Minibinder variants against a Microcystis DUF29 family protein

Target, a DUF29 family protein from Microcystis: MQSRKLSFLIQLLSHLLLYAYWNHPYYLPHWTDEIDNFRLELSLLFRSQVIYNHALERFGYCYQKALGKASRKSGLTLPVDCPWTIEKILDEDSLPG

Starting minibinder, 91 residues: SNITLRQFRKFMKKSEKEVKELGKEGDPEAKQNLMIGGELIKVAADLNGVEEEEDVDDEELEAIELTPQEQKDIKENMKNMQKLLKKLKAQ

Predicted starting complex, target first:
Amino acid sequence: MQSRKLSFLIQLLSHLLLYAYWNHPYYLPHWTDEIDNFRLELSLLFRSQVIYNHALERFGYCYQKALGKASRKSGLTLPVDCPWTIEKILDEDSLPG
Amino acid sequence: SNITLRQFRKFMKKSEKEVKELGKEGDPEAKQNLMIGGELIKVAADLNGVEEEEDVDDEELEAIELTPQEQKDIKENMKNMQKLLKKLKAQ
């Protein structure tokens, strides 16, 4: 997948899973910084309705890729279905946990 | 009034070249507008089963029928890019 927005979305979801479920105190500040950056990049792209709707259509794909990445990194069993809506993950004032 | 995906790709390539000639590749607004335009091309191609590459035949892009929303977003990106280039040339 060559789409930049899907890469940002996959990375955002992966980091939110790690933040919420691994909750590693040593890495939390770093993950917060990266989450902020991914949200900023996605907010710029999502000024386009076309790009936003395409991301919605591919949201399940993005979550499955993020689930795989976060599971391998943490060794944890993580939720099979995404626990957040796309609106929730893009909310600048929202961190899980 | 309607633009084709072929015409939009050509506009984006020309715009990127102009940004480079002005030495403004690092300008945040230029980076944003170029990123959005590139992503619009990829999405329109993906939704029509066409892999977007630099040497994709112009006739393949011309055959893609853009939705009204795609037309709107492409035109907005072109407007923003044209306004930016005017501003950068005035510096």
């Amino acid at each position: 997948m060559q789409s930049r927005k899907l890469s940002f979305l996959i990375q955002l979801l992966s980091h939110l899973l790690l933040y919420a479920y691994w909750n590693h105190p040593y890495y939390l500040p770093h993950w917060t910084d990266e989450i902020d950056n991914f949200r900023l990049e996605l907010s710029l792209l999502f000024r386009s309705q076309v790009i936003y709707n395409h991301a919605l259509e591919r949201f399940g794909y993005c979550y499955q890729k993020a689930l795989g990445k976060a599971s391998r990194k943490s060794g944890l069993t993580l939720p099979v279905d995404c626990p957040w809506t796309i609106e929730k993950i893009l909310d600048e004032d929202s961190l899980p946990g | 009034s309607n633009i084709t995906l072929r015409q939009f790709r050509k506009f984006m390539k020309k715009s990127e070249k102009e940004v480079k000639e002005l030495g403004k590749e690092g300008d945040p607004e230029a980076k944003q507008n170029l990123m959005i335009g590139g992503e619009l091309i990829k999405v329109a191609a993906d939704l029509n089963g066409v892999e977007e590459e630099e040497d994709v035949d112009d006739e393949e892009l011309e055959a893609i029928e853009l939705t009204p929303q795609e037309q709107k977003d492409i035109k907005e990106n072109m407007k923003n890019m044209q306004k930016l280039l005017k501003k950068l040339k005035a510096q």

The site was a mostly helical surface on which target Leu45, Val50 and Ile51 formed a hydrophobic patch, bordered by the target's polar Ser48 and His54 and its basic Arg4, Lys5 and Arg58. Binder helix 2 lay across the patch, and helix 4 met the stretch from target Ser48 to Val50. All structures and binding effects described here were predicted by computation, and none is an experimental observation.

Each round made substitutions in the baseline, the best design up to that point. Residues belong to the binder unless marked as the target's.

In round 1, Val43Tyr and Asp46Glu made the modelled interaction much weaker. On helix 2, Val43 had rested against target Val50 and His54, while Asp46 had a hydrogen bond to that histidine and a salt bridge to target Arg58. The variant could not be placed reliably, so crowding by the two larger side chains was only a possible cause.

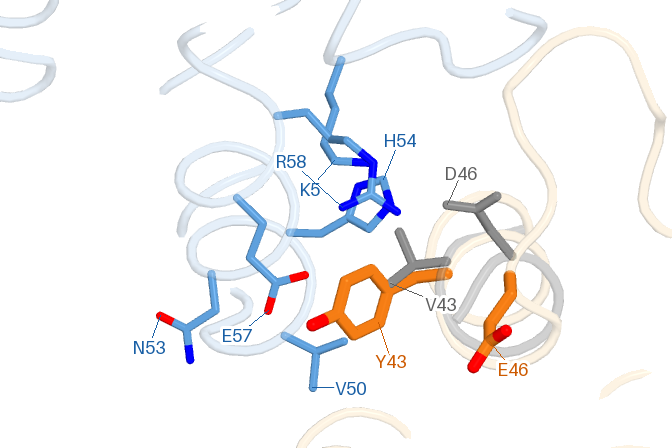
Val43Tyr and Asp46Glu overlaid on the baseline pose near target Val50, His54 and Arg58, with old side chains gray, new ones orange and target residues blue. Each close-up shows one of several predicted models, with close polar atoms joined by dashes; the text follows the consensus of the predictions, so the two can differ.

Round 2, Glu39Met with Leu47Asn, was predicted to impair binding. Glu39, in helix 2, had formed a salt bridge with target Lys5 and hydrogen bonds to target Ser3 and the Arg4 backbone. Further along, Leu47 had leaned on target His54. The new contacts were uncertain, but methionine cannot reproduce a carboxylate's bonds, and asparagine offers less nonpolar surface than leucine.

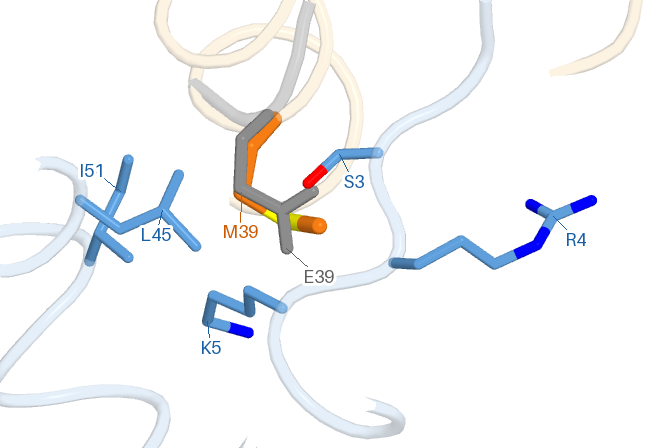
Glu39Met beside target Ser3, Arg4 and Lys5.

Round 3 paired Glu39Met with Val43Thr, and predicted affinity fell sharply. No dependable structure of the complex emerged. Beyond the loss of the acid, threonine would put a hydroxyl where a valine methyl had been, near target Val50, which might explain the steeper fall.

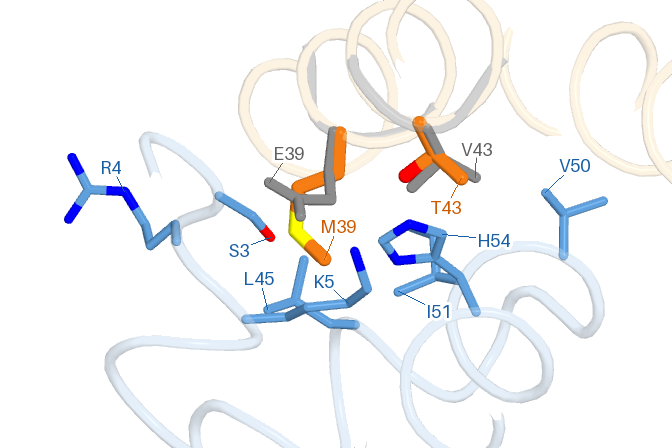
Glu39Met and Val43Thr on the baseline pose, with target Lys5, Val50 and His54.

With Leu40Ser and Glu70Ile in round 4, the modelled interface deteriorated badly. Leu40 had covered target Val50 and Ile51 from helix 2, and Glu70 had touched the same valine from helix 4. The binding geometry was unresolved, although a small polar serine would probably leave part of the patch bare.

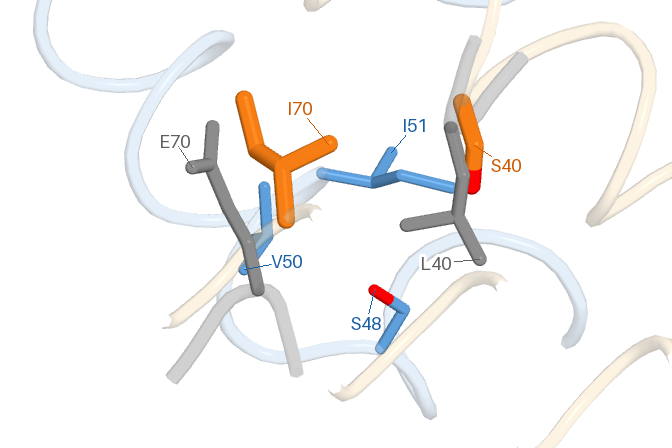
Leu40Ser and Glu70Ile near target Ser48, Val50 and Ile51.

The round 5 variant, Gln69His with Asp73Leu, was predicted to bind far more weakly. On helix 4, Gln69 had lain against target Gln49 and Val50, while Asp73 hydrogen-bonded to their backbone and to target Ser48. A leucine side chain cannot make those bonds, a plausible cost, though the model gave no trustworthy placement to confirm it.

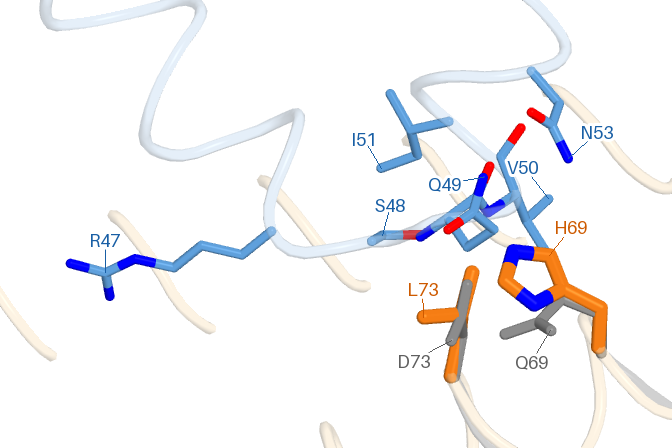
Gln69His and Asp73Leu superimposed on the baseline pose by target Ser48, Gln49 and Val50.

Round 6 introduced Glu39Arg and Lys42Glu, and the modelled interaction got weaker. Arg39 kept contact with target Leu45 and Ile51 and bonded to the backbone of target Lys5, but the glutamate's salt bridge and original hydrogen bonds were gone. Lys42 had only grazed target Gln2, whereas Glu42 lay against target Lys5 without forming a salt bridge. Val43 also lost target Val50. Moving the acid a turn along the helix apparently did not replace it.

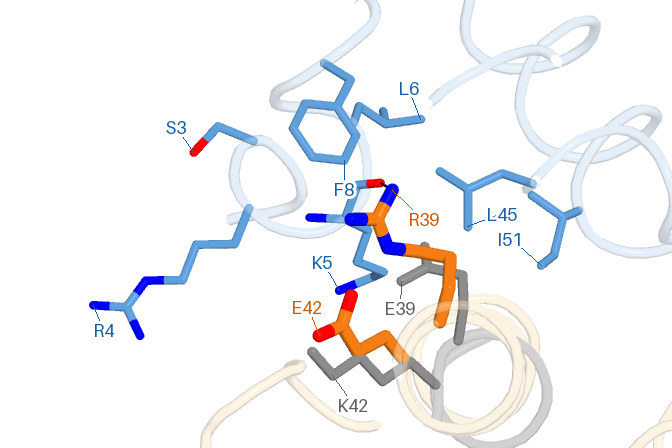
Glu39Arg and Lys42Glu among target Ser3, Lys5, Leu45 and Ile51.

Leu40Met and Asp46Thr, in round 7, were predicted to impair binding severely. Their contacts could not be established. Neutral threonine would forfeit the salt bridge to target Arg58, and flexible methionine might fit target Val50 and Ile51 less snugly than leucine had.

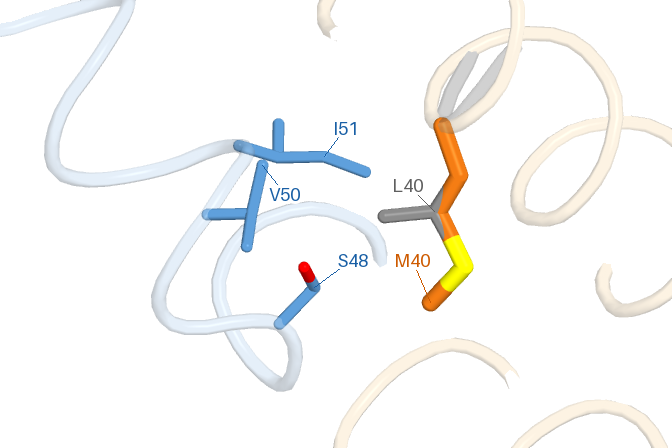
Leu40Met laid onto the baseline pose near target Val50 and Ile51.

Round 8 tried Ile36Leu and Leu40Phe, and predicted affinity fell a long way. Ile36 had sat against target Leu45, one helical turn from Leu40. Both replacements were hydrophobic, which suggested that shape mattered on this patch, but there was no reliable complex in which to locate a clash.

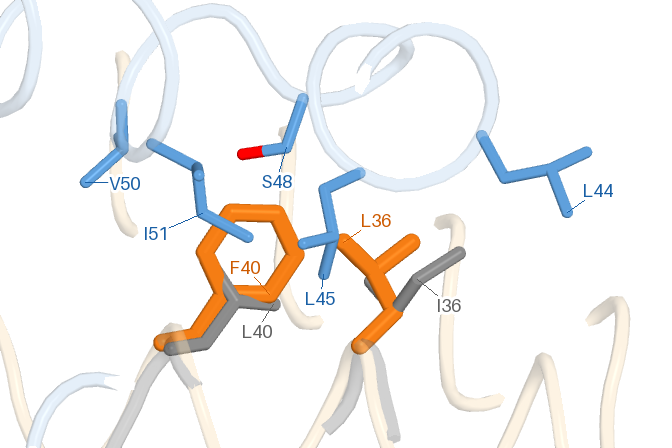
Ile36Leu and Leu40Phe on the baseline pose, facing target Leu45, Val50 and Ile51.

In round 9, Glu70Lys with Asp73Glu left the modelled interaction much weaker. The original acids had both touched target Val50, with Asp73 supplying hydrogen bonds around target Ser48. One substitution reversed a charge and the other lengthened a side chain. With the variant's position uncertain, the contacts offered no explanation.

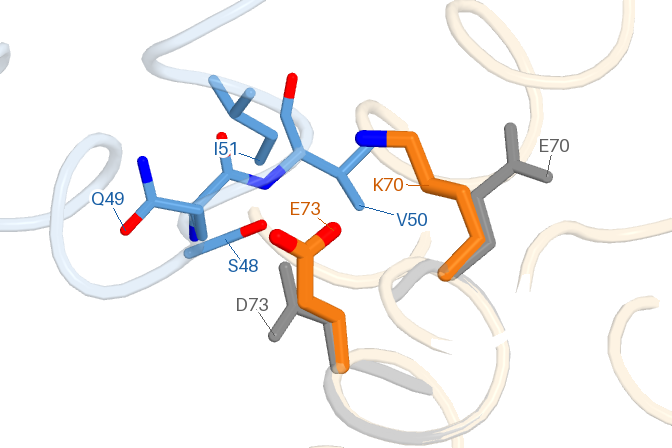
Glu70Lys and Asp73Glu overlaid on the baseline pose at target Ser48, Gln49 and Val50.

Gln69Glu and Glu70Leu followed in round 10, and the modelled interface deteriorated. Both original residues had rested on target Val50, and Gln69 also on target Gln49. Leucine might seem a natural partner for valine, but no convincing bound arrangement was found, and the cause remained unclear.

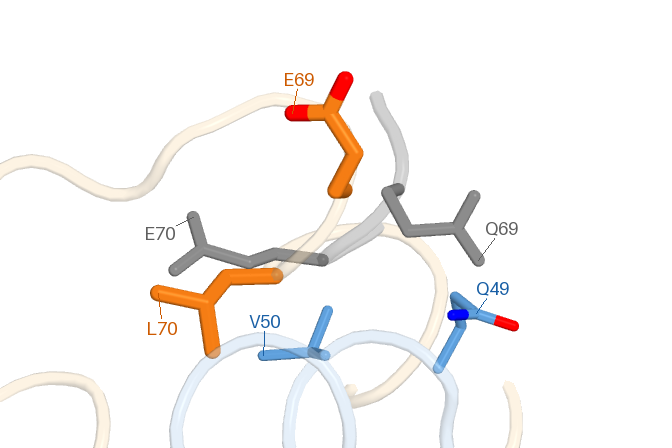
Gln69Glu and Glu70Leu next to target Gln49 and Val50.

Carrying Leu40Arg and Leu47Gly, the round 11 design was predicted to bind much more weakly. Its placement was unreliable. Arginine would presumably bring a charge onto target Val50 and Ile51, while glycine would remove the side chain that had met target His54 and could loosen helix 2.

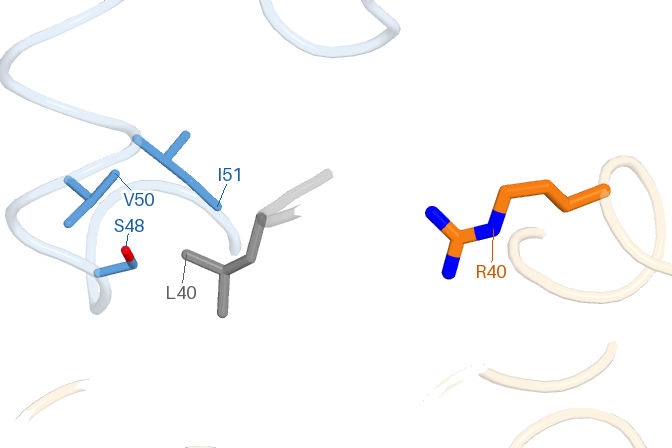
Leu40Arg set on the baseline pose beside target Val50 and Ile51.

Round 12 combined Glu39Asn and Leu47Arg, and predicted affinity fell steeply. No new contacts could be assigned with confidence. The shorter, neutral asparagine could not keep the salt bridge to target Lys5, and arginine may have been a poor replacement beside target His54, with the target's positive Arg58 a turn away.

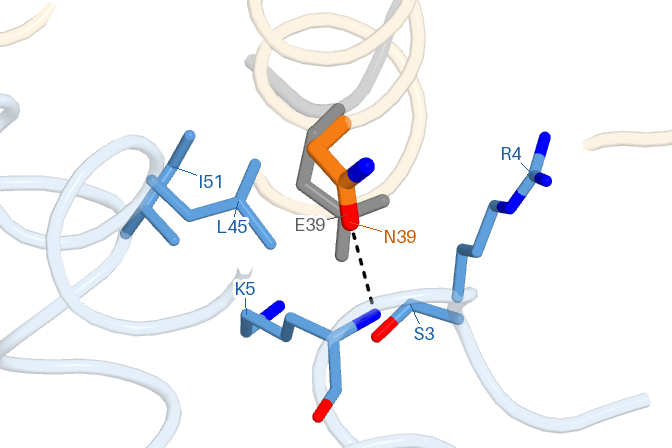
Glu39Asn with target Ser3, Arg4 and Lys5.

In round 13, Lys31Arg and Asp73Glu were predicted to improve binding. Lys31, on helix 2, had made no lasting contact, whereas Arg31 formed a salt bridge with target Glu41. Glu73 preserved the aspartate's hydrogen bonds to target Ser48 and the backbone of target Gln49 and Val50. Elsewhere, Val43 reached target Ile51 and Gln69 hydrogen-bonded to target Gln49, while Ile36 lost target Leu45.

The added salt bridge was a plausible contributor, though neither substitution was tested alone. Since Glu73 was accommodated here, the fall in round 9 more likely involved Glu70Lys or that particular pairing. Arg31 and Glu73 were carried forward in the new baseline.

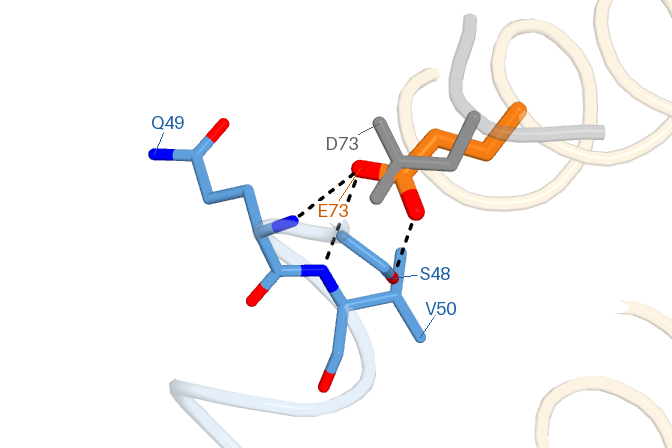
Asp73Glu beside target Ser48, Gln49 and Val50.

Round 14 brought Gln32Thr and Glu53Thr, and predicted affinity rose. Position 32, on helix 2, only brushed target Leu44 and Arg47 before and after. Glu53, in a loop, had grazed target Met1, and Thr53 had no stable partner. Ile36 regained target Leu45, perhaps through a small shift in seating, but contacts at the substituted positions did not explain the gain. Both threonines joined the baseline.

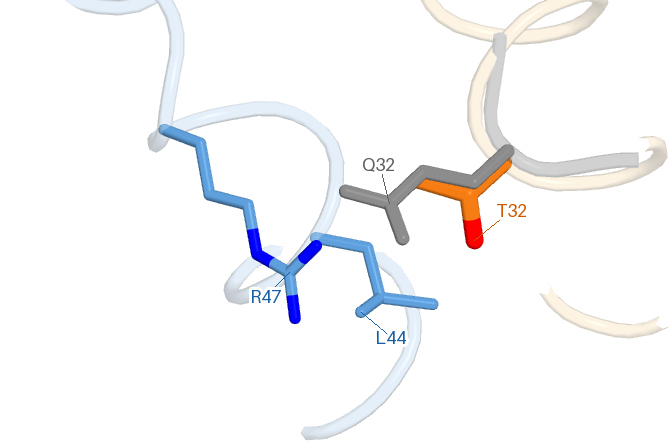
Gln32Thr near target Leu44 and Arg47.

With Ile36Val and Leu40Ala in round 15, the modelled interaction got weaker. Val36 still met target Leu45, but Ala40 lost target Val50 and scarcely reached target Ile51. Val43 also came off target Val50, and Lys42 lost a hydrogen bond that it made to the target Gln2 backbone in the baseline. Thinner coverage of the hydrophobic patch was the likely cause.

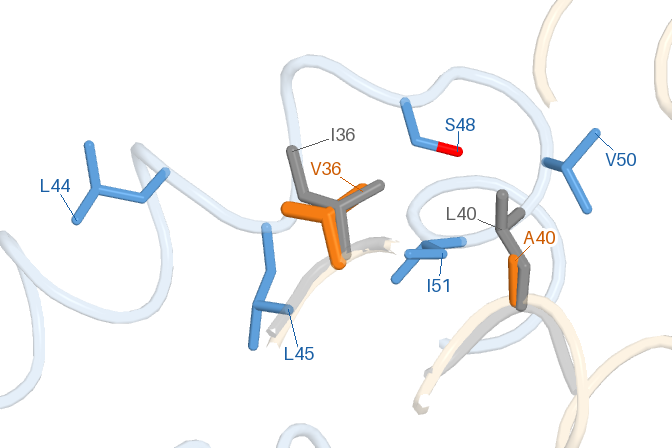
Ile36Val and Leu40Ala opposite target Leu45, Val50 and Ile51.

Round 16 tested Leu40Met and Val43Leu, and the modelled interface deteriorated. Met40 kept target Ile51 but lost target Val50, while Leu43 kept target Val50 and His54 but lost target Ile51. Asp46 gave up its bonds to target His54 and Arg58, and Leu47 left that histidine too. The longer side chains may have pushed this end of helix 2 away.

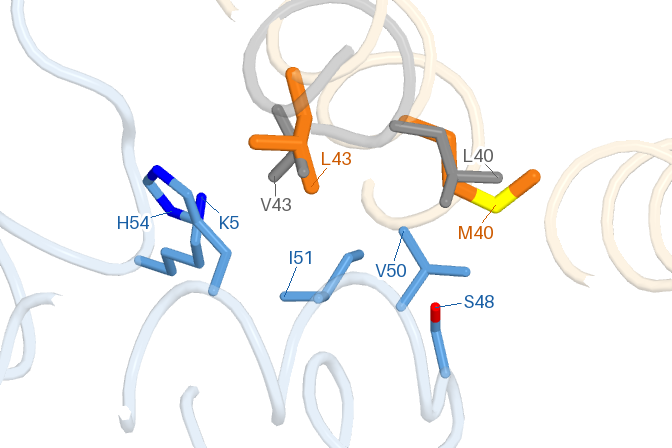
Leu40Met and Val43Leu with target Val50, Ile51 and His54.

Met35Ala and Ile36Phe, in round 17, were predicted to impair binding greatly. Met35 had spanned target Arg4, Leu44 and Leu45, and alanine held none of them. Phe36 touched target Leu44 as well as Leu45, but Arg31 lost its salt bridge and Glu39 its contact with target Leu45. New packing of Asp46 against target His54 and Gln69 against target Gln49 did not compensate. Bulk at position 36 seemed unable to stand in for the methionine, and may itself have shifted the helix.

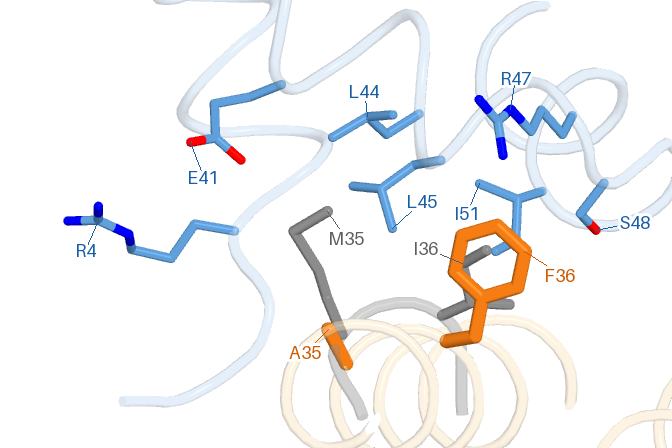
Met35Ala and Ile36Phe among target Arg4, Glu41, Leu44 and Leu45.

The round 18 variant, Glu70Gln with Glu73Gly, was predicted to bind more weakly. Both new residues only skimmed target Val50, and the hydrogen bonds from position 73 disappeared. Ile36 gained target Ile51, while Val43 lost target Val50. Removing the carboxylate that held helix 4 to the target backbone probably contributed.

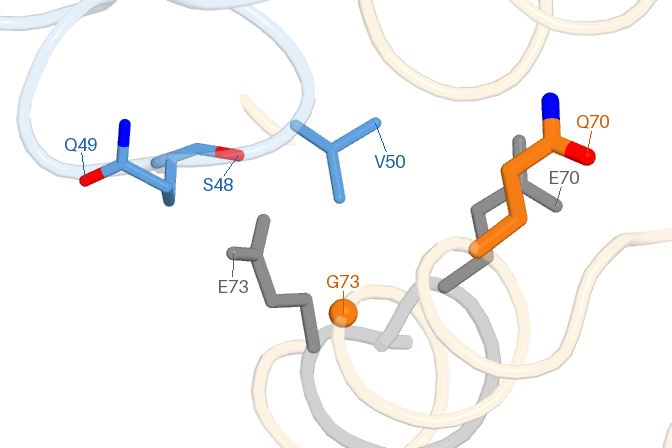
Glu70Gln and Glu73Gly by target Ser48, Gln49 and Val50.

In round 19, Ile36Phe and Glu73Thr made the modelled interaction far weaker. The complex was too uncertain to show new contacts. Phenylalanine may have been too bulky at target Leu45, and threonine, short and uncharged, was unlikely to reproduce the glutamate's bonds around target Ser48.

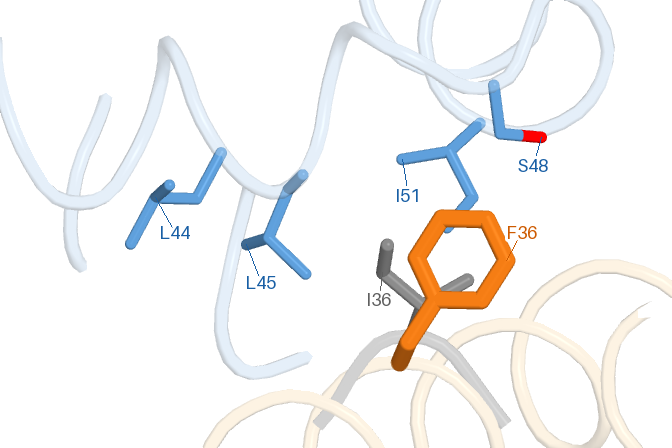
Ile36Phe overlaid on the baseline pose near target Leu44 and Leu45.

The best design overall came from round 14: SNITLRQFRKFMKKSEKEVKELGKEGDPEARTNLMIGGELIKVAADLNGVEETEDVDDEELEAIELTPQEQKEIKENMKNMQKLLKKLKAQ

It carried Lys31Arg, Gln32Thr, Glu53Thr and Asp73Glu. It was predicted to bind far more tightly than the starting design, and its interface was modelled with confidence.

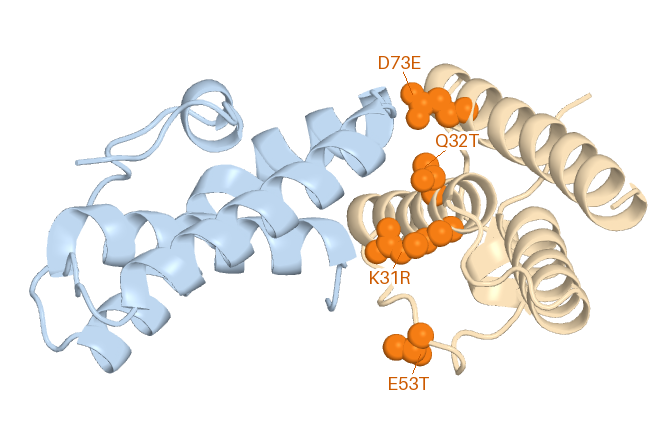
The whole final complex, with the target pale blue, the binder pale orange and side chains that differ from the start as orange spheres.

Because substitutions came in pairs, preferences at single positions remained inferences. The predictions favored a closely fitted hydrophobic face on helix 2, with Met35 and Ile36 over target Leu45, Leu40 and Val43 over target Val50 and Ile51, and Leu47 against target His54. Around it they favored complementary charges: Arg31 for target Glu41, Glu39 for target Lys5 and the nearby backbone, and Asp46 for target Arg58, with a hydrogen bond to target His54. On helix 4, the preferred arrangement kept Gln69 and Glu70 against target Val50 and an acid at position 73, glutamate in the best design, bonded to target Ser48 and the backbone just after it.

The predictions disfavored variants that removed the acids at 39, 46 or 73, put polar or charged groups in the hydrophobic face, or shrank its side chains. Variants with aromatic or longer residues at 36, 40 and 43 also fared poorly. In the models, this target was best served by keeping the aliphatic core as it was and adjusting the polar residues at its rim.